The starting design is a 63-residue minibinder against a cupin domain-containing protein from Pseudonocardia sp. The binding effects described here are predictions, as are the structures, and none of these binders has been made or assayed.

Target sequence: MTETAWGRRIVRAAARTAAAPLTGSESAQQVHTVVFPPGKRDRARRCEHHESAIYVLQGECELWSGDRLGQHDLVSAGDVVLLAPGVPRLLANRSVTAPLSIAVAVHSSERDCVVLMPELDQLVL

Starting design: MDEEDDKEAIKFVEFLLQVIQSLKDGKEGKDPKYKKVKLNTYVLTDDGEYELDKSIVVYVKKR

Predicted starting complex, target first:
């Protein structure tokens, strides 16, 4: 990896009005969903070799990302988050009443590149 | 900034949005131009693990 120019990118639902041609899934890719019950947060992690794309299906996602999780974003239903390879991230549902549901697109060989980063967990209260 | 990064990101997003659209449509695979894609749904546990909740089938256009 030479450089990651963008690190993380959020594409808001309103900005996605243009129809894109369906080129299909030529690379080996998977999608799964994760439900965060009210008040739950994930562990800090990174994917060393591949991009990650996250779509918020329902709820509001708190996103901390970047070195020492210094960037904080609120991601709403319909938005897409793109994370460059190696970018640390921690996702959380801070709603005390509503679930957060996300859909995650990953490369199918992805499981070998995910690295938990427990040293970063304490940086987010 | 890089056009190569944008092209890869666009493809990744297009795939994700195609799967999301299939979830919203709820269609059966009646059209032979579509293929089945198994999608796992997980719930985040207190231990920070993803516990499989259910597997569903979505239909996306073949390539």
């Amino acid at each position: 990896m030479t450089e990651t120019a963008w690190g993380r990118r959020i594409v808001r639902a309103a900005a996605r009005t243009a129809a894109a041609p369906l080129t299909g899934s030529e690379s080996a890719q998977q999608v799964h969903t994760v439900v965060f019950p009210p008040g739950k947060r994930d562990r800090a992690r990174r994917c060393e070799h591949h991009e990650s794309a996250i779509y918020v299906l329902q709820g509001e996602c708190e996103l901390w990302s970047g070195d020492r999780l210094g960037q904080h974003d609120l991601v709403s239903a319909g938005d897409v988050v793109l994370l460059a390879p190696g970018v640390p991230r921690l996702l959380a549902n801070r709603s005390v009443t509503a679930p957060l549901s996300i859909a995650v697109a990953v490369h199918s060989s992805e499981r070998d590149c995910v690295v938990l980063m427990p040293e970063l967990d304490q940086l987010v209260l | 900034m890089d056009e190569e990064d944008d092209k890869e990101a666009i493809k990744f997003v297009e795939f994700l949005l195609q799967v999301i659209q299939s979830l919203k449509d709820g269609k059966e695979g009646k059209d032979p131009k579509y293929k089945k894609v198994k999608l796992n749904t997980y719930v985040l546990t207190d231990d920070g693990e993803y516990e499989l909740d259910k597997s569903i089938v979505v239909y996306v256009k073949k390539r």

The binder's helix lays Phe12, Val13, Phe15, Leu16 and Ile20 across a largely nonpolar face of the target's strands. Binder Asn40, Tyr42 and Leu44 form backbone hydrogen bonds with target Thr33 and Val35, pairing strand with strand. Each trial makes substitutions in the reference, the best binder so far, beginning with this one.

## Trial 1: positions 14 and 44

Problem: Binder Glu14 grazes target Ala20, while Leu44 lies against target Phe36, Lys40, Arg41 and Asp42. What do p.Glu14Pro and p.Leu44Lys do?

Solution: Computed binding goes down. Pro14 meets target Leu22, and Lys44 forms a salt bridge with target Asp42 but nears positively charged Arg45. Repulsion, or proline straining the helix, could be responsible.

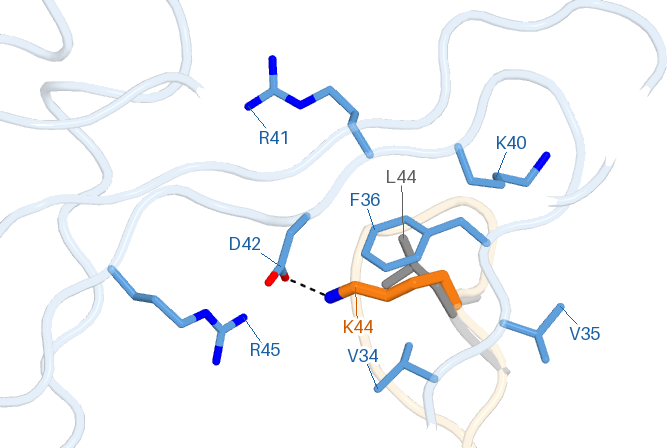
The p.Leu44Lys site by target Phe36, Asp42 and Arg45, with the old side chain gray, the new one orange and target residues blue. In every panel, a dashed line is a polar contact in that particular model; the text goes by what most predictions agree on, which may be fewer bonds.

## Trial 2: positions 13 and 44

Problem: Binder Val13 rests on target Val80 and Leu82, and Leu44 on target Phe36. How does p.Val13Leu fare with p.Leu44Lys?

Solution: The variant is inferior by the score, and its placement is uncertain. Lysine is again suspect, though the larger Leu13 might also crowd its site.

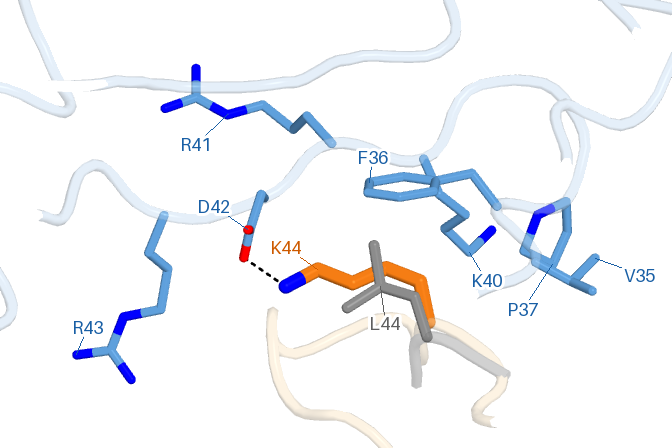
The p.Leu44Lys site with target Phe36, Lys40 and Asp42.

## Trial 3: positions 18 and 39

Problem: Binder Gln18 brushes target Leu22, and Leu39 covers target Val31 and Thr33. What follows from p.Gln18Tyr and p.Leu39Asn?

Solution: Computed binding drops. Tyr18 hardly reaches target Pro21, while Asn39 hydrogen-bonds to the backbone of target Val31. That bond may not repay the lost nonpolar cover.

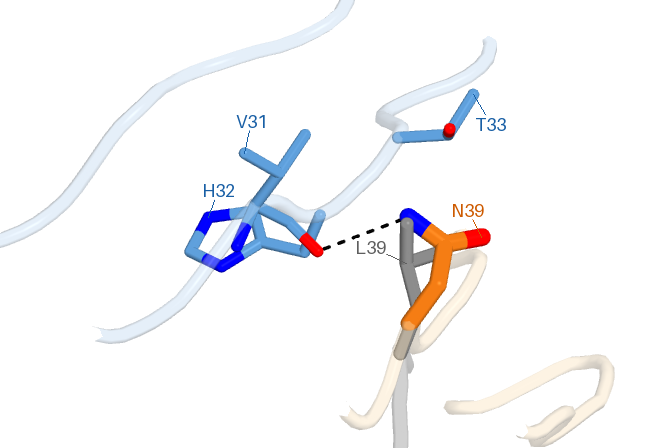
The p.Leu39Asn site with target Val31, His32 and Thr33.

## Trial 4: positions 41 and 42

Problem: Binder Thr41 hydrogen-bonds to target Thr33. Tyr42 contacts target His32 and Val34 and pairs with the backbone of Thr33 and Val35. What about p.Thr41Ile and p.Tyr42Pro?

Solution: Computed binding goes down sharply, and no reliable pose emerges. Proline lacks a backbone NH and probably breaks the strand pairing, although isoleucine also forfeits a side-chain hydrogen bond.

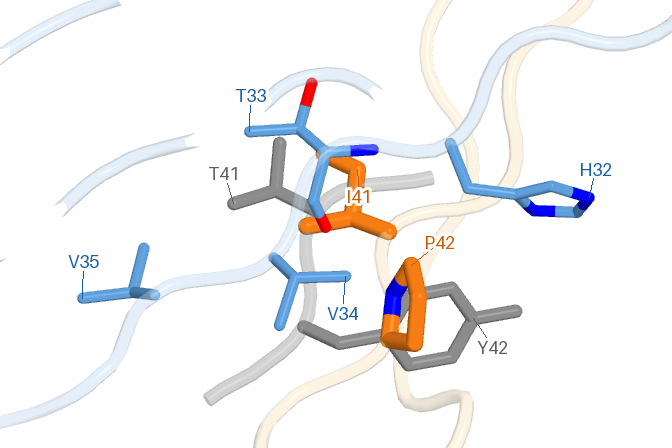
The p.Thr41Ile and p.Tyr42Pro sites along target His32 to Val35.

## Trial 5: positions 11 and 39

Problem: Binder Lys11 has no lasting target contact, and Leu39 sits on target Val31 and Thr33. How do p.Lys11Pro and p.Leu39Val compare?

Solution: Computed binding goes up, making this the new reference. Pro11 stays clear, and Val39 only skims target Val31 to Thr33. The pose shifts, bringing binder Phe12 and Phe15 onto target Ala28. Valine's preference for strands may help, but neither substitution is isolated.

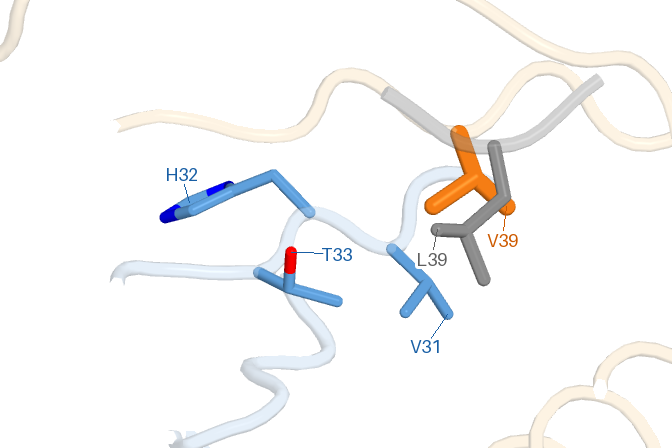
The p.Leu39Val site with target Val31, His32 and Thr33.

## Trial 6: positions 39 and 49

Problem: Binder Val39 skims target Val31 to Thr33, and Glu49 forms a salt bridge with target Arg43. What do p.Val39Gln and p.Glu49Asp bring?

Solution: By the score, the result is inferior. Asp49 keeps the bridge, and Gln39 hydrogen-bonds to target Thr33. As with asparagine, a polar side chain may suit position 39 poorly.

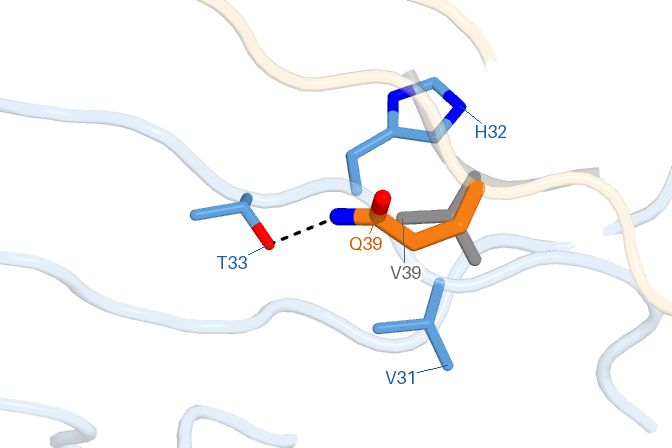
The p.Val39Gln site with target Val31, His32 and Thr33.

## Trial 7: positions 9 and 48

Problem: In this reference, binder Ala9 has no persistent contact, and Gly48's backbone hydrogen-bonds to target Arg43. What is the effect of p.Ala9Asp and p.Gly48Ala?

Solution: Computed binding holds level, so the reference stays. Asp9 finds no partner, and Ala48 leans on target Arg43, perhaps offsetting the lost bond.

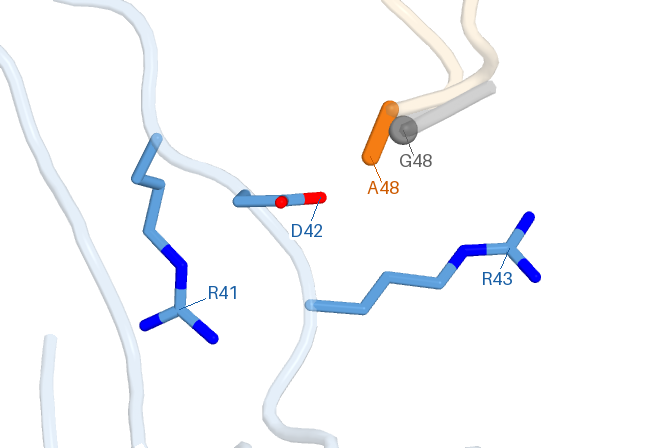
The p.Gly48Ala site with target Arg41, Asp42 and Arg43.

## Trial 8: positions 11 and 15

Problem: Binder Pro11 stands clear of the target, while Phe15 spans target Ala28 to Val31. How do p.Pro11Asn and p.Phe15Tyr fare?

Solution: Computed binding hardly moves. Asn11 brushes target Thr23, and Tyr15 retains target Val31. An aromatic ring there may suffice, and proline seems dispensable at 11.

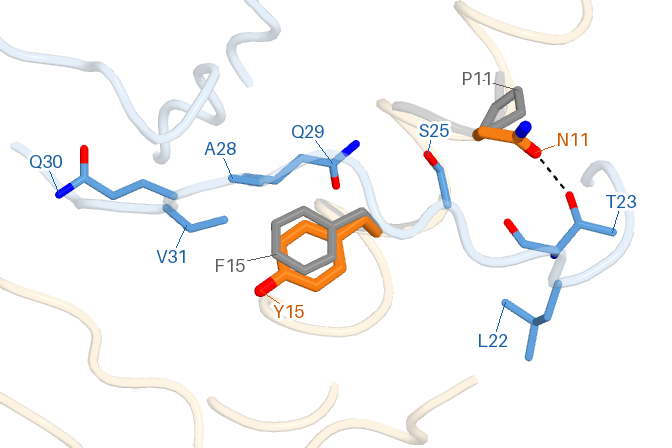
The p.Pro11Asn and p.Phe15Tyr sites with target Thr23 and Ala28 to Val31.

## Trial 9: positions 6 and 40

Problem: Binder Asp6 currently lacks a stable partner, and Asn40 pairs with target Thr33's backbone. What happens with p.Asp6Glu and p.Asn40Pro?

Solution: The variant is comparable by the score. Glu6 stays unengaged, while Pro40 touches target His32 and keeps the backbone bond. That bond presumably uses the carbonyl, which proline still offers.

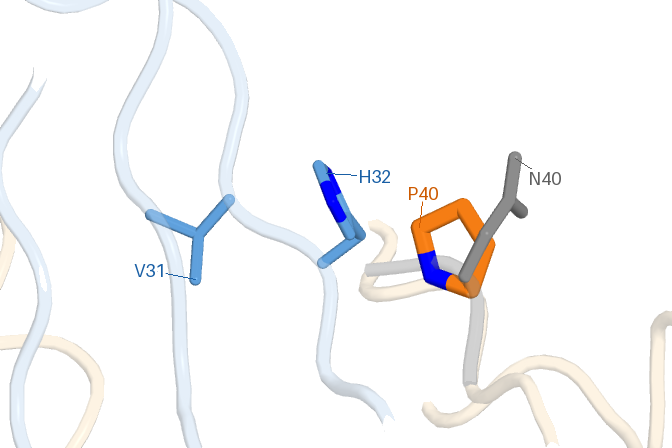
The p.Asn40Pro site with target Val31 and His32.

## Trial 10: positions 15 and 44

Problem: Binder Phe15 covers target Ala28 to Val31, and Leu44 lies by target Phe36 and Lys40 to Asp42. What do p.Phe15Asn and p.Leu44Arg do?

Solution: Computed binding falls steeply. The pose shifts, and Asn15 hydrogen-bonds to target Gln29 but leaves Val31. Arg44 bridges to target Asp42 yet approaches Arg43 and Arg45. Lost nonpolar contact and repulsion probably both contribute.

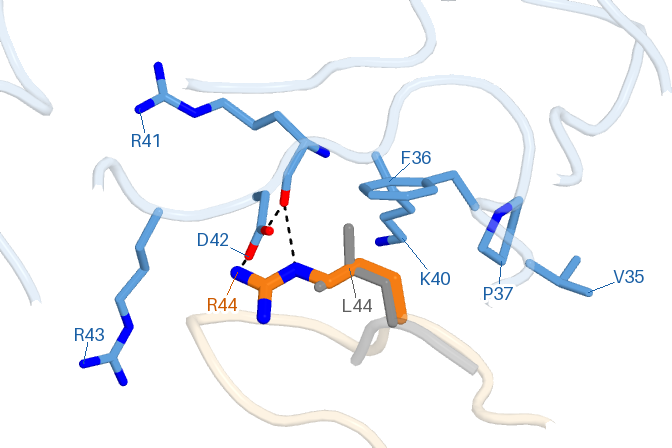
The p.Leu44Arg site with target Phe36, Asp42 and Arg43.

## Trial 11: positions 14 and 35

Problem: Neither binder Glu14 nor Lys35 consistently touches the target here. What comes of p.Glu14Leu and p.Lys35Arg?

Solution: Computed binding is essentially unchanged. Neither new side chain engages the target, which likely explains the tie.

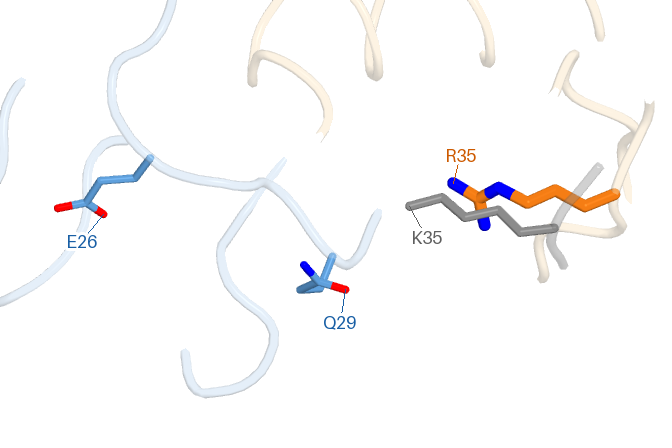
The p.Lys35Arg site with target Glu26 and Gln29.

## Trial 12: positions 42 and 44

Problem: Binder Tyr42 pairs with target Thr33 and Val35, and Leu44 with Val35. How does p.Tyr42Pro combine with p.Leu44Lys?

Solution: The variant is far inferior by the score and cannot be placed with confidence. Both Pro42 variants suffer large losses, which points to disrupted strand pairing.

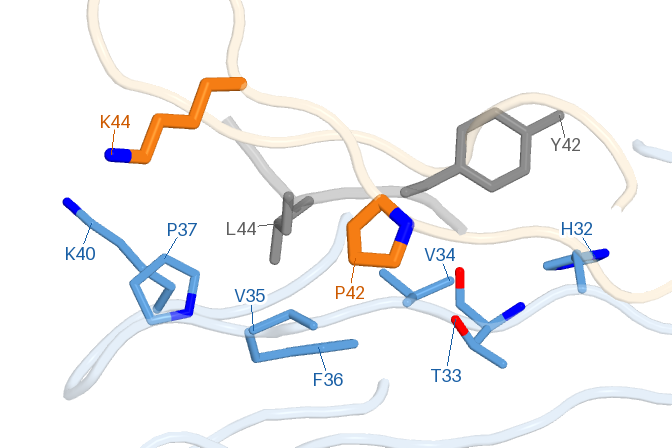
The p.Tyr42Pro and p.Leu44Lys sites by target His32 to Phe36, with the variant laid onto the earlier pose.

## Trial 13: positions 12 and 41

Problem: Binder Phe12 contacts target Ala28, Glu51 to Ala53, Ala105 and Val106, and Thr41 hydrogen-bonds to target Thr33. What follows from p.Phe12Leu and p.Thr41His?

Solution: This pair is superior by the score and becomes the reference. Leu12 keeps the same patch, trading target Ala28 for His107. His41 preserves the hydrogen bond and also presses against target Thr33. Either could be improving the fit.

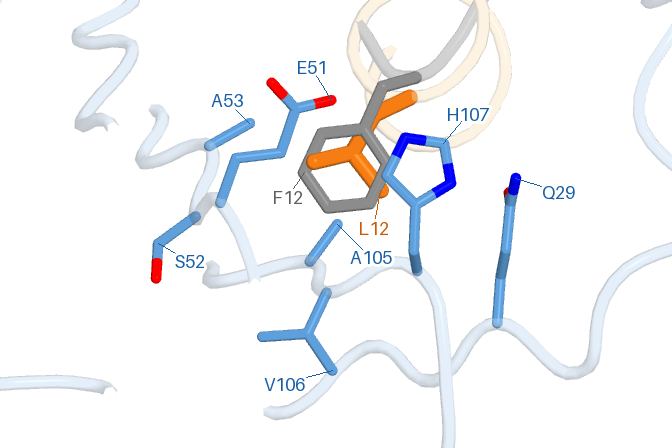
The p.Phe12Leu site with target Glu51 to Ala53 and Ala105 to His107.

## Trial 14: positions 1 and 16

Problem: Binder Met1 is unengaged, while Leu16 nestles among target Val31, Ala53 to Tyr55, Ala103 and Ala105. What about p.Met1Ile and p.Leu16Phe?

Solution: Down goes computed binding. Ile1 stays free, and Phe16 adds target Val104, but binder Phe15 loses target Val31. The ring may be too bulky, displacing its neighbor.

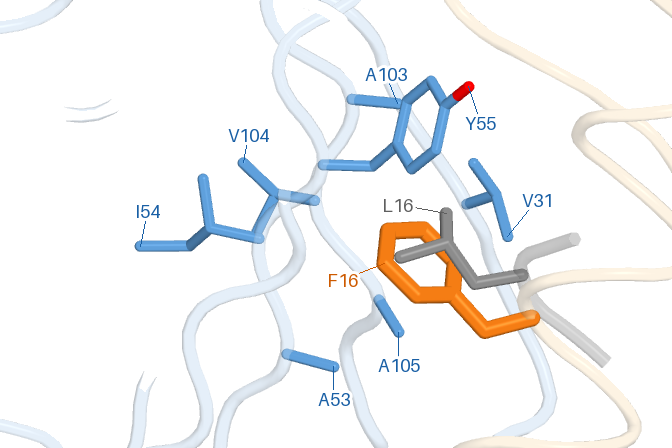
The p.Leu16Phe site with target Val31, Tyr55 and Ala103 to Ala105.

## Trial 15: positions 24 and 49

Problem: Binder Lys24 now just grazes target Tyr55, and Glu49 bridges to target Arg43. How do p.Lys24Arg and p.Glu49Lys compare?

Solution: Computed binding stays about the same. Arg24 lies against target Tyr55 and hydrogen-bonds to it, while Lys49 loses the bridge. The effects may cancel, or both may be small.

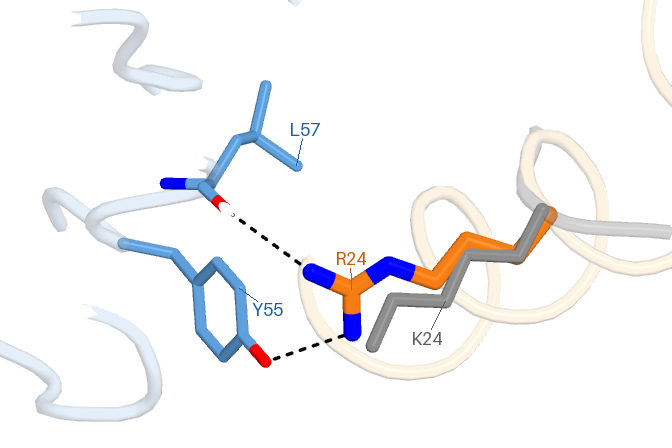
The p.Lys24Arg site with target Tyr55 and Leu57.

## Trial 16: positions 14 and 46

Problem: Binder Glu14 brushes target Pro21 and Leu22, and Asp46 forms a salt bridge with target Lys40. What do p.Glu14Asp and p.Asp46Lys bring?

Solution: By the score, little changes. Asp14 loses touch, and Lys46 merely grazes target Lys40. This loop salt bridge apparently contributes little, perhaps because water competes for it.

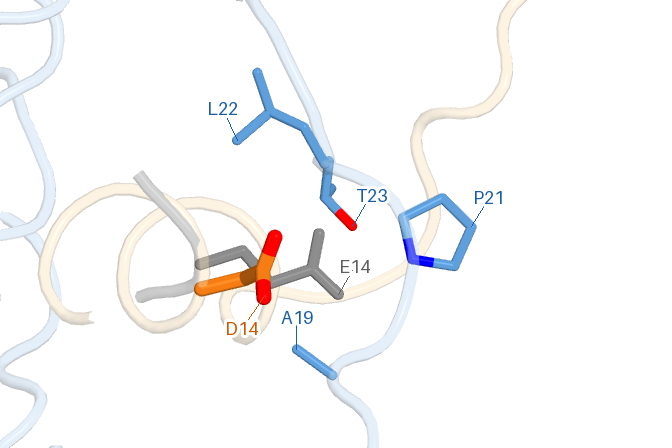
The p.Glu14Asp site with target Ala19, Pro21 and Leu22.

## Trial 17: positions 18 and 48

Problem: Binder Gln18 has no regular contact, and Gly48's backbone bonds to target Arg43. What happens with p.Gln18Trp and p.Gly48Trp?

Solution: Computed binding goes down. Trp18 reaches target Leu22 to Gly24, and Trp48 covers target Arg41 to Arg43. However, binder Leu44 loses target Lys40 and Glu49 loses its bridge, suggesting that the bulk disturbs existing contacts.

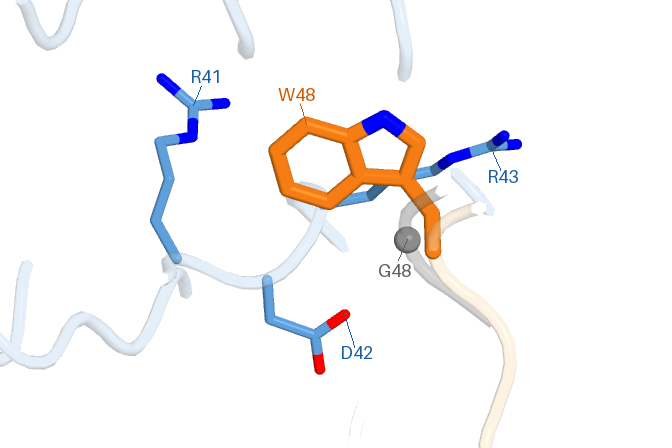
The p.Gly48Trp site with target Arg41, Asp42 and Arg43.

## Trial 18: positions 1 and 4

Problem: Binder Met1 and Glu4, in the N-terminal loop, make no lasting contacts. How do p.Met1Ser and p.Glu4Leu fare?

Solution: Computed binding goes up, and the variant becomes the reference. Ser1 skims target Ala84, Pro85 and Val87, while Leu4 settles on target Arg9 and Leu82 to Ala84. Extending the nonpolar interface is the likely reason, though serine's share is unknown.

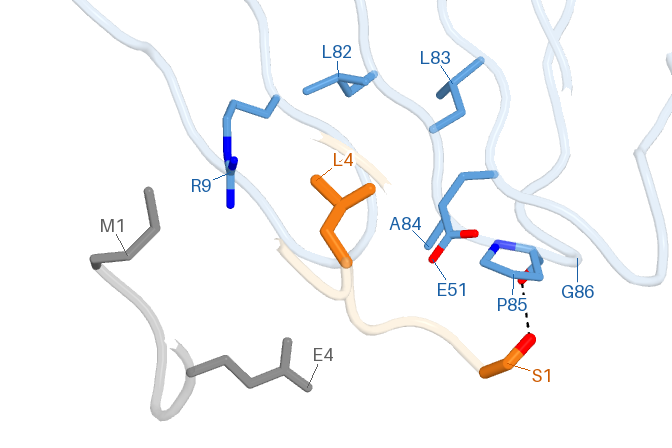
The p.Met1Ser and p.Glu4Leu sites by target Arg9 and Leu82 to Pro85, with the earlier binder laid onto the variant's pose.

## What the target wants

The best design carries p.Met1Ser, p.Glu4Leu, p.Lys11Pro, p.Phe12Leu, p.Leu39Val and p.Thr41His. It is far superior to the start by the score, with a confidently predicted interface.

Final design: SDELDDKEAIPLVEFLLQVIQSLKDGKEGKDPKYKKVKVNHYVLTDDGEYELDKSIVVYVKKR

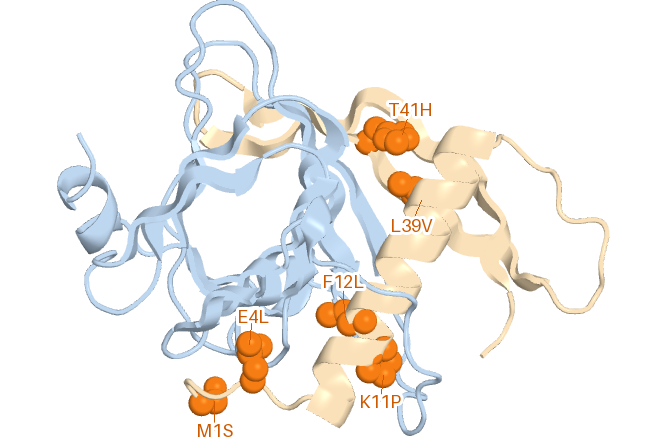
The final complex, with the target pale blue, the binder pale orange and side chains that differ from the start as orange spheres.

Because substitutions came in pairs, single-position preferences remain inferences. The predictions favor a nonpolar helix face: leucine at binder positions 12 and 16 over target Ala53 and Ala105, an aromatic ring at 15 against target Val31, and Val13 and Ile20 alongside. Leucine at binder position 4 extends this surface over target Leu82 to Ala84.

Along the binder's strand, they favor intact backbone pairing from positions 40, 42 and 44 to target Thr33 and Val35, with valine at 39, histidine at 41, tyrosine at 42 and leucine at 44. The salt bridges from binder positions 46 and 49 appear less important.

The predictions argue against proline at binder position 42, positive charge at 44 near the target's arginines, polar amides at 15 or 39, and large rings at 16, 18 or 48, even where these add contacts.